An arginine stands out from a helix of cytochrome b561 from Pseudomonadaceae, with a phenylalanine beside it and more arginines and histidines all around. This patch is the target for an antibody Fv, made of heavy-chain (HC) and light-chain (LC) variable domains. All structures and outcomes here come from computer prediction rather than measurement, and real binding may differ.

Target sequence, possibly one domain of the protein: MIRFHGQAATHNAGLLIGRLCRHFHHKGSIETMEDGAQVRFDFGQCRMRAVAEHLLLDCQVADEPAGQRMRFVLEDHLLRFARHETLQLEWQAAPLEDDA

Starting Fv: VH: EVQLQESGPSLVKPSQTLSLTCSVTGDSVALYFWSWIRKFPGNKLEYMGYINDEGDTLYHPSLKSRISITRDTSKNQYYLQLNSVTTEDTATYYCARWLDGYWGQGTSVTVSS VL: DIVLTQSPATLSVTPGDSVSLSCRASQSVNYGLHWYQQKSHESPRLLIKYASSRMSGIPSRFSGSGSGTDFTLSINSVETEDFGMYFCQQDYRQKSTFGGGTKLEIK

Here is the predicted structure of the unmutated complex.
Amino acid sequence: MIRFHGQAATHNAGLLIGRLCRHFHHKGSIETMEDGAQVRFDFGQCRMRAVAEHLLLDCQVADEPAGQRMRFVLEDHLLRFARHETLQLEWQAAPLEDDA
Amino acid sequence: EVQLQESGPSLVKPSQTLSLTCSVTGDSVALYFWSWIRKFPGNKLEYMGYINDEGDTLYHPSLKSRISITRDTSKNQYYLQLNSVTTEDTATYYCARWLDGYWGQGTSVTVSS
Amino acid sequence: DIVLTQSPATLSVTPGDSVSLSCRASQSVNYGLHWYQQKSHESPRLLIKYASSRMSGIPSRFSGSGSGTDFTLSINSVETEDFGMYFCQQDYRQKSTFGGGTKLEIK
Repeated sequence: MIRFHGQAATHNAGLLIGRLCRHFHHKGSIETMEDGAQVRFDFGQCRMRAVAEHLLLDCQVADEPAGQRMRFVLEDHLLRFARHETLQLEWQAAPLEDDA
Repeated sequence: EVQLQESGPSLVKPSQTLSLTCSVTGDSVALYFWSWIRKFPGNKLEYMGYINDEGDTLYHPSLKSRISITRDTSKNQYYLQLNSVTTEDTATYYCARWLDGYWGQGTSVTVSS
Repeated sequence: DIVLTQSPATLSVTPGDSVSLSCRASQSVNYGLHWYQQKSHESPRLLIKYASSRMSGIPSRFSGSGSGTDFTLSINSVETEDFGMYFCQQDYRQKSTFGGGTKLEIK
């Protein structure tokens, strides 16, 4: 199990989350929350949050190839959805949450 | 259930403008990305471009000078215009919701004198 | 332009056979490779997106693999309804292209 974070400065985090959720919607794949949503893919899951002027992504995947795929799919969609602004995702490894 | 249906002329003369309509039911044109794709004789597919949920477009570079994709959210339709057509534009034209598996039935267009 | 080369051009099989269809990109497309089926007189049907994500409603006998330049669509135990054309598509840096197709036909 590998965990990593993504973030991007944006004025439109809620809009981007909505676009992602609509595009990836299928039975049981989307779970909404007060500050965002969680999307389940066949290769992992991603929790998205709109906080201040940032989009925050918290991803969990089974292995490194799935992590590469998760980052690619998220970047590909978010960059297309954010055409009116320059969106730059920054990724970093994260500790597992098993001691929380 | 999302459904898409292409409509327009089946015959267009060279140098004219090809105009096609995609009518959408089941979801709002205003909320998604919508594509035009065509299939030439000989089974060659070409991605022509899309219109996004804010009305902005992206076109294949080879078509950029001749293509226009527009929408009318009040009619829940989006459109293809292709200017200055030649016989090489003879194809079956499809409308589709971007990369999620919803396609129209296709409409055959012949460009001929 | 990124060229997608599909092989073989034609694949003749008996129902029940398992097959693999190849798509090779002239340069890396990372995971941005999608697979379509098109039967006679029908619209293209999206089978798999981003190399290996099977679309809802697509039978589990279809699977995709690969990344970068080499991609494979596998069909485990071909059924009579599977005969037709198969296309790969890449959508890398907004310049989408399709492969030339593989025809899957009954032997």

Numbering runs sequentially along each chain. Antibody residues carry HC or LC, and all others belong to the target. Each candidate is built from and compared with the parent, the best design so far.

## HC 31 and 57

What happens when HC L31E in CDR-H1 is paired with HC T57Y in CDR-H2? The pair is predicted to diminish binding. HC E31 still rests against R22 and forms a salt bridge with it, but loses the backbone hydrogen bond that the leucine makes. HC Y57 gives up the threonine's backbone hydrogen bond to R83 and finds no steady partner. The losses may outweigh the new charge pair, though neither swap can be blamed alone.

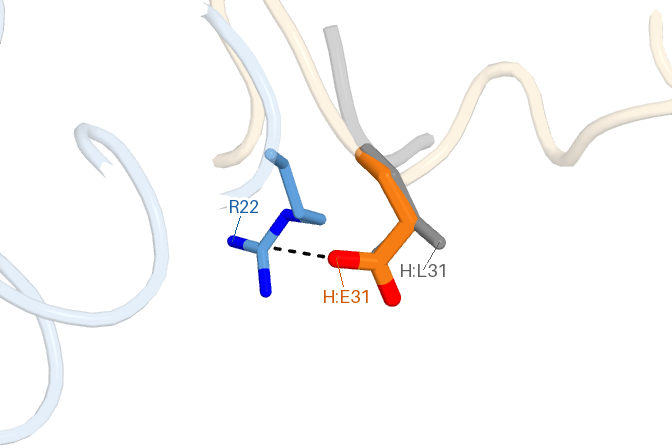
HC L31E beside R22, with the old side chain in gray, the new one in orange and the target in blue. Only one of the repeated predictions is pictured each time, with dashes for its possible hydrogen bonds; only those that persist from model to model count as bonds in the text.

## HC 56 and LC 52

How does a candidate with HC D56Q and LC S52D fare? Predicted binding is greatly diminished. HC D56 hydrogen-bonds to H84, whereas the glutamine only grazes R83 and H84. In CDR-L2, LC D52 turns a hydrogen bond to R69 into a salt bridge, but neighboring LC S53 loses its hydrogen bond to D42, perhaps because the added acid sits poorly near that aspartate. A new contact between HC Y102 and H26 does not make up the difference.

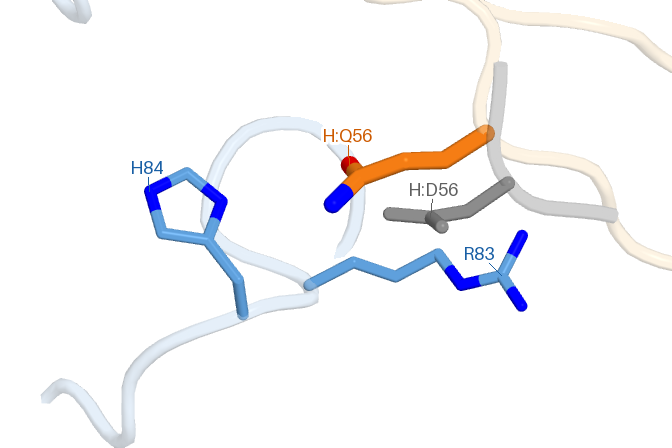
HC D56Q with R83 and H84.

## HC 54

Does shortening an acid in CDR-H2, through HC E54D, matter? Predicted binding is essentially unchanged, and the parent stays. The glutamate lies against R19, forms a salt bridge with it and hydrogen-bonds to H84, while the shorter aspartate merely brushes H84. The contacts do not explain why so much can go at so little cost.

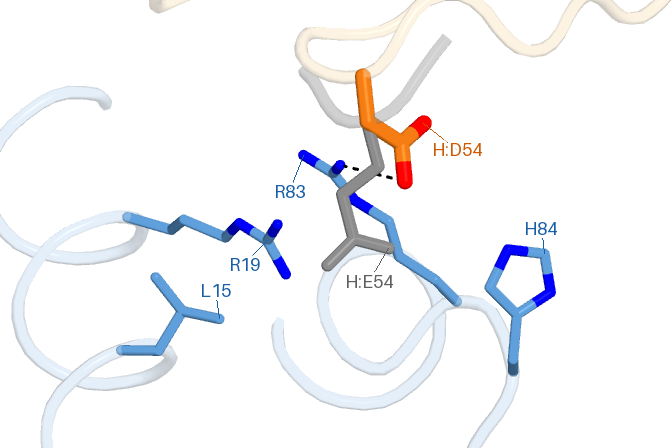
HC E54D with L15, R19, R83 and H84.

## Threonine at LC 91

What does LC D91T do in CDR-L3? It is predicted to diminish binding. The aspartate holds R80 through both a backbone hydrogen bond and a salt bridge. Threonine keeps the backbone bond but has no charge to offer, and HC W98 also loses touch with F81. The negative charge opposite R80 appears to matter.

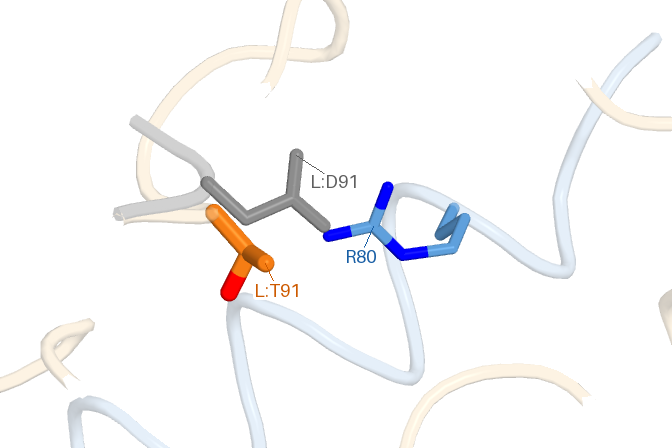
HC-partnered light chain swap LC D91T beside R80.

## Methionine at LC 91

And what about LC D91M? This swap is predicted to diminish binding sharply. The complex can no longer be modelled with confidence, so there are no new contacts to read. Like threonine, methionine cannot form the salt bridge to R80, and its longer, greasy side chain may be an additional burden in this polar spot.

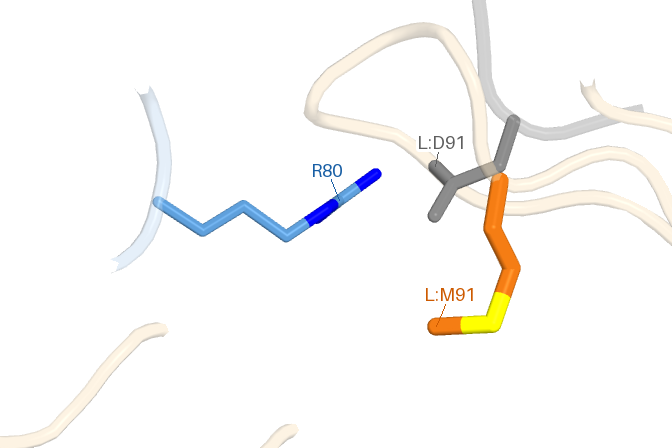
LC D91M beside R80.

## HC 53 and LC 30

What comes of combining HC D53K with LC N30G? Diminished binding is the prediction. HC D53 forms salt bridges with R19 and R22, whereas lysine brings a positive charge close to R19. Nearby, HC L31 loses its backbone bond to R22, and HC E54 stops lying against R19. In CDR-L1, glycine gives up most of the asparagine's contact with F72. LC Q94 newly meets R80, but charge repulsion, lost packing or both probably count for more.

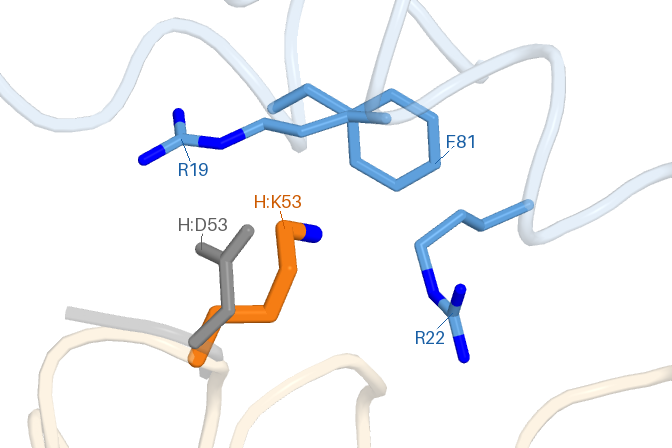
HC D53K with R19, R22 and F81.

## LC 50 and 91

How do LC Y50H and LC D91R work together? They are predicted to diminish binding severely, and no reliable arrangement of the complex emerges. In the parent, LC Y50 of CDR-L2 lies across F72, V73 and H77, hydrogen-bonds to D76 and makes a backbone bond to R69. Histidine may be too small to do the same, while arginine at LC 91 would face R80 with a like charge. Their separate effects are unknown.

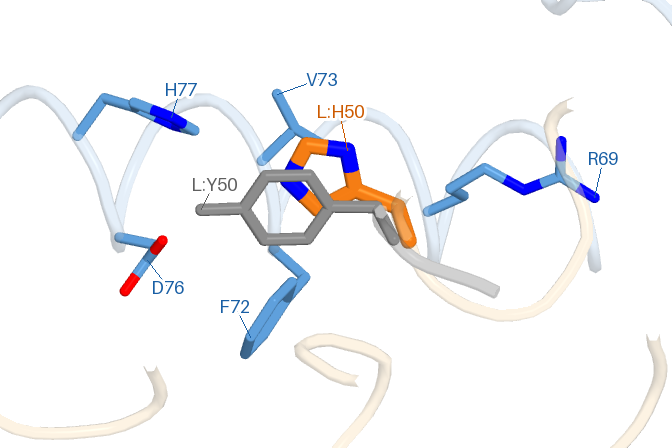
LC Y50H with R69, F72, V73, D76 and H77.

## LC 31

What is the effect of LC Y31A in CDR-L1? The prediction is for greatly diminished binding, with no trustworthy placement of the antibody. The tyrosine spreads over Q68, R69 and F72, a helical surface that suits a broad ring. Alanine leaves only a methyl group, so the loss of that cover is the likely cause.

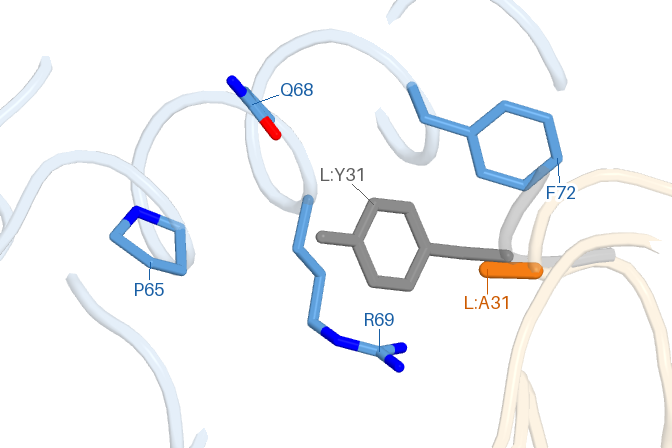
LC Y31A with P65, Q68, R69 and F72.

## HC 53 and 99

Where do HC D53E and the CDR-H3 swap HC L99D lead? Predicted binding holds about level, and neither is kept. The leucine hardly reaches H23, but HC D99 nestles against it, hydrogen-bonds to H23 and H77, and engages K27 through a salt bridge and a backbone bond. Meanwhile HC E53 touches R19 without the aspartate's salt bridges to R19 and R22, and HC E54 no longer packs against R19. Gains and losses may cancel.

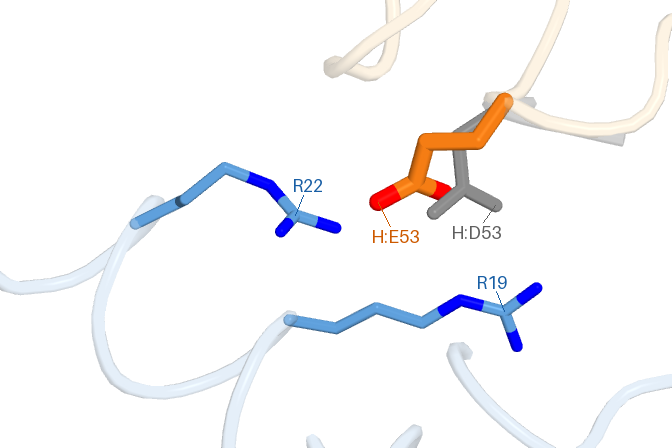
HC D53E with R19 and R22.

## Serine at LC 50

How does LC Y50S compare with the parent? It is predicted to diminish binding. Serine keeps a hydroxyl but only skims R69 and V73, losing the tyrosine's hydrogen bonds and its hold on F72 and H77. HC Y102 picks up a contact with H26, without making good the loss. The ring seems necessary both to cover the helix and to carry the hydroxyl out to D76.

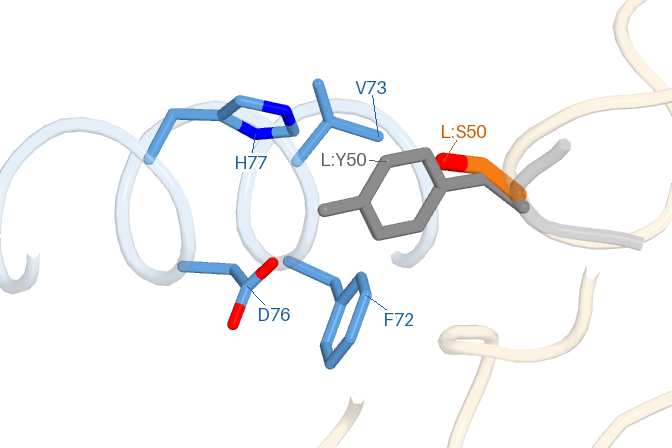
LC Y50S with F72, V73, D76 and H77.

## Leucine at HC 56

What does HC D56L bring on its own? Binding is predicted to diminish. Leucine cannot make the aspartate's hydrogen bond to H84 and only just reaches that residue. As with glutamine earlier, a polar contact seems to be given up without any real packing in exchange.

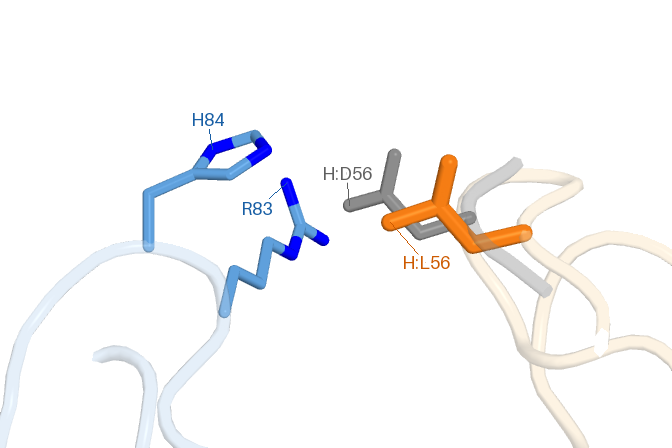
HC D56L with R83 and H84.

## HC 33

What follows from HC F33M in CDR-H1? The swap is predicted to boost binding, and this candidate becomes the parent. Phenylalanine contacts F81 alone, while methionine lies against both R80 and F81. HC N52 gains a hydrogen bond to the backbone of R80, and LC Q94 meets R80 and hydrogen-bonds to R83, although HC W98 loses F81. A flexible hydrophobic chain may let this region settle more closely than a rigid ring does.

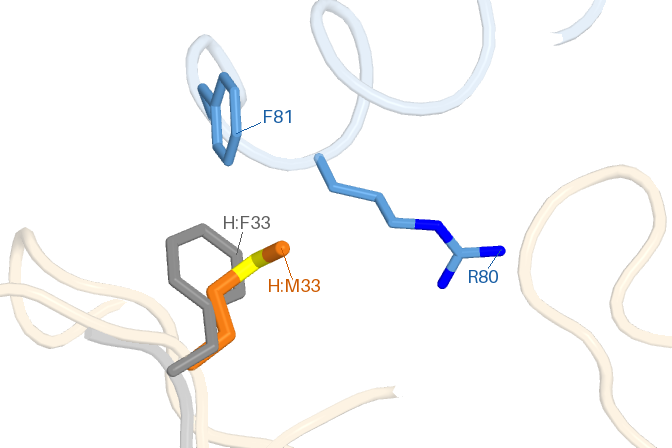
HC F33M with R80 and F81.

## HC 31 and 56

What do HC L31Y and HC D56Y do as a pair? A boost in binding is predicted, and both pass into the new parent. HC Y31 stays against R22, without the backbone bond. HC Y56 keeps the packing against R83 and H84 that the aspartate has in this parent, but drops its hydrogen bond. HC E54 now bonds to H84, HC Y32 reaches H23, and HC D53 meets F81 while losing its salt bridge to R22.

Flat rings stack well on arginine and histidine, which could explain why tyrosine keeps a hold at HC 56 that leucine and glutamine lack. The credit, however, belongs to the pair.

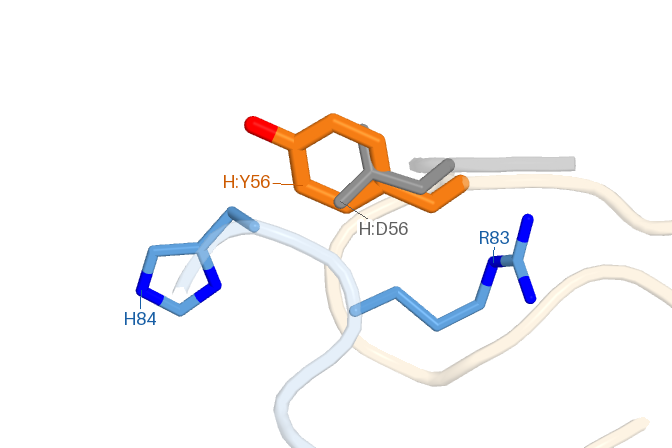
HC D56Y with R83 and H84.

## HC 52

What changes with HC N52Q in CDR-H2? The longer amide is predicted to diminish binding. It keeps the hydrogen bond to the backbone of R80 and adds packing and a hydrogen bond with R83. HC D53 and HC E54 also engage R83, and HC D53 regains its salt bridge to R22. However, HC D53 lets go of R19, and HC Y50 loses contact with R80. The loop may be shifting unfavorably toward R83, but the contacts do not clearly account for the result.

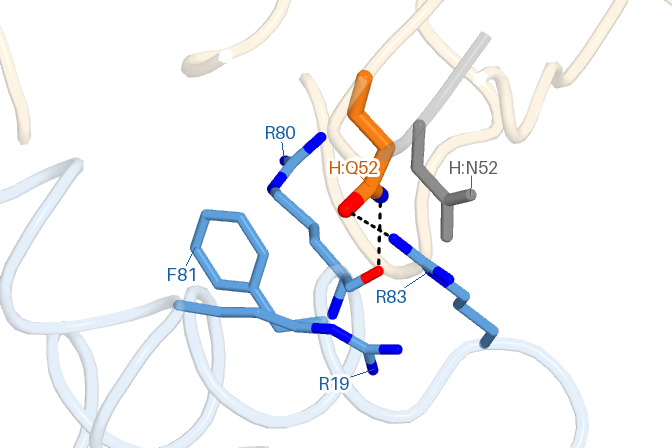
HC N52Q with R19, R80, F81 and R83.

## Glutamine at LC 50

How does the interface respond to LC Y50Q? Predicted binding diminishes steeply, and the antibody's position becomes uncertain. In this parent, the tyrosine covers F72, V73, D76 and H77 and hydrogen-bonds to D76 and H77. Glutamine can form hydrogen bonds but has no broad face. Together with serine, it suggests that polarity alone is not enough here.

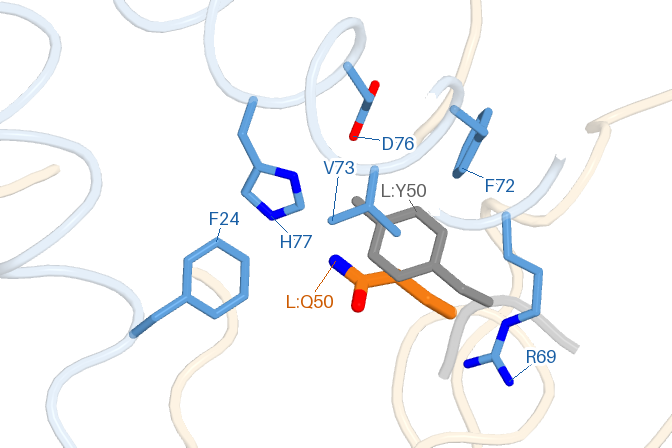
LC Y50Q with F24, R69, F72, V73, D76 and H77.

## HC 30 and 53

What results from HC A30E together with HC D53Q? These swaps are predicted to boost binding, and both are kept. HC 30, in CDR-H1, has no steady target contact before or after. HC Q53 still lies against R19 and F81, without the salt bridge to R19. HC E54 trades its packing on R19 for A82 and H84 and bonds to the backbone of R83, while HC Y32 leaves H23 and HC Y50 leaves R80. A better-seated CDR-H2 or a long-range pull from the new glutamate could contribute, but neither swap is tested alone.

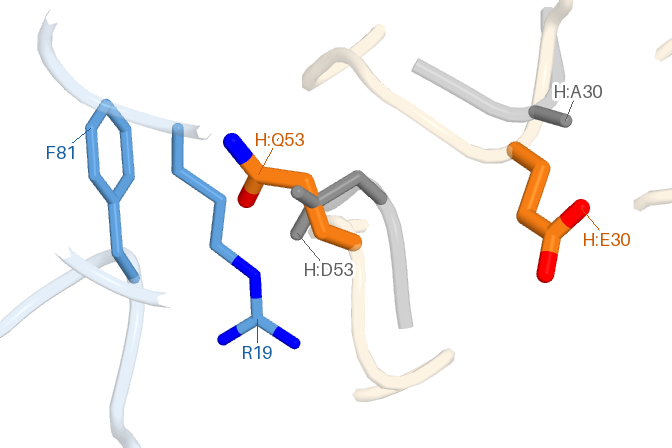
HC D53Q and HC A30E with R19 and F81.

## What the target wants

The best design carries HC A30E, HC L31Y, HC F33M, HC D53Q and HC D56Y, with the LC unchanged. Its interface is modelled confidently, and it is predicted to bind far better than the starting Fv.

Its sequence: VH: EVQLQESGPSLVKPSQTLSLTCSVTGDSVEYYMWSWIRKFPGNKLEYMGYINQEGYTLYHPSLKSRISITRDTSKNQYYLQLNSVTTEDTATYYCARWLDGYWGQGTSVTVSS VL: DIVLTQSPATLSVTPGDSVSLSCRASQSVNYGLHWYQQKSHESPRLLIKYASSRMSGIPSRFSGSGSGTDFTLSINSVETEDFGMYFCQQDYRQKSTFGGGTKLEIK

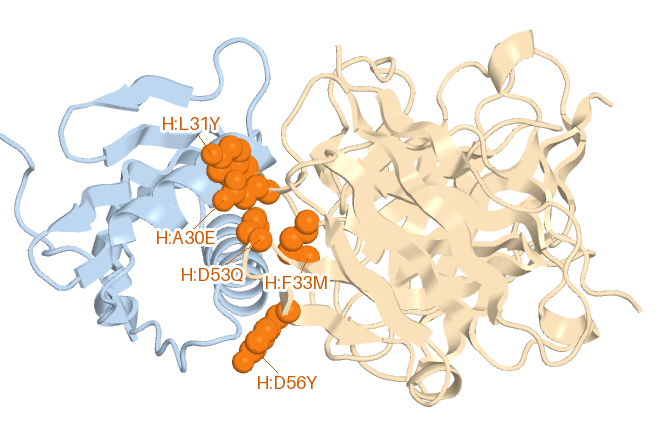
The whole final complex, with the target in pale blue, the Fv in pale orange and side chains that differ from the start as orange spheres.

On the LC, the predictions favor tyrosines at 31 and 50 to cover the helix around F72, and aspartate at 91 to pair with R80. On the HC, they favor flexible methionine at 33 against R80 and F81, and the short asparagine at 52 for the backbone of R80. Tyrosines at HC 31 and 56, facing R22 and the R83–H84 loop, are favored as a pair, as are HC E30 and HC Q53. HC W98 spans H23, H77 and R80 but is never varied, and HC 54 accepts either acid in the starting design.

The predictions disfavor shrinking those LC tyrosines, removing the LC 91 charge, lengthening HC 52 or placing leucine at HC 56. Positive side chains facing the target's arginines also look unpromising, though they appear only in paired swaps. Despite all those arginines, a new salt bridge does not ensure better predicted binding, and the favored design leans on close packing with a few well-placed acids.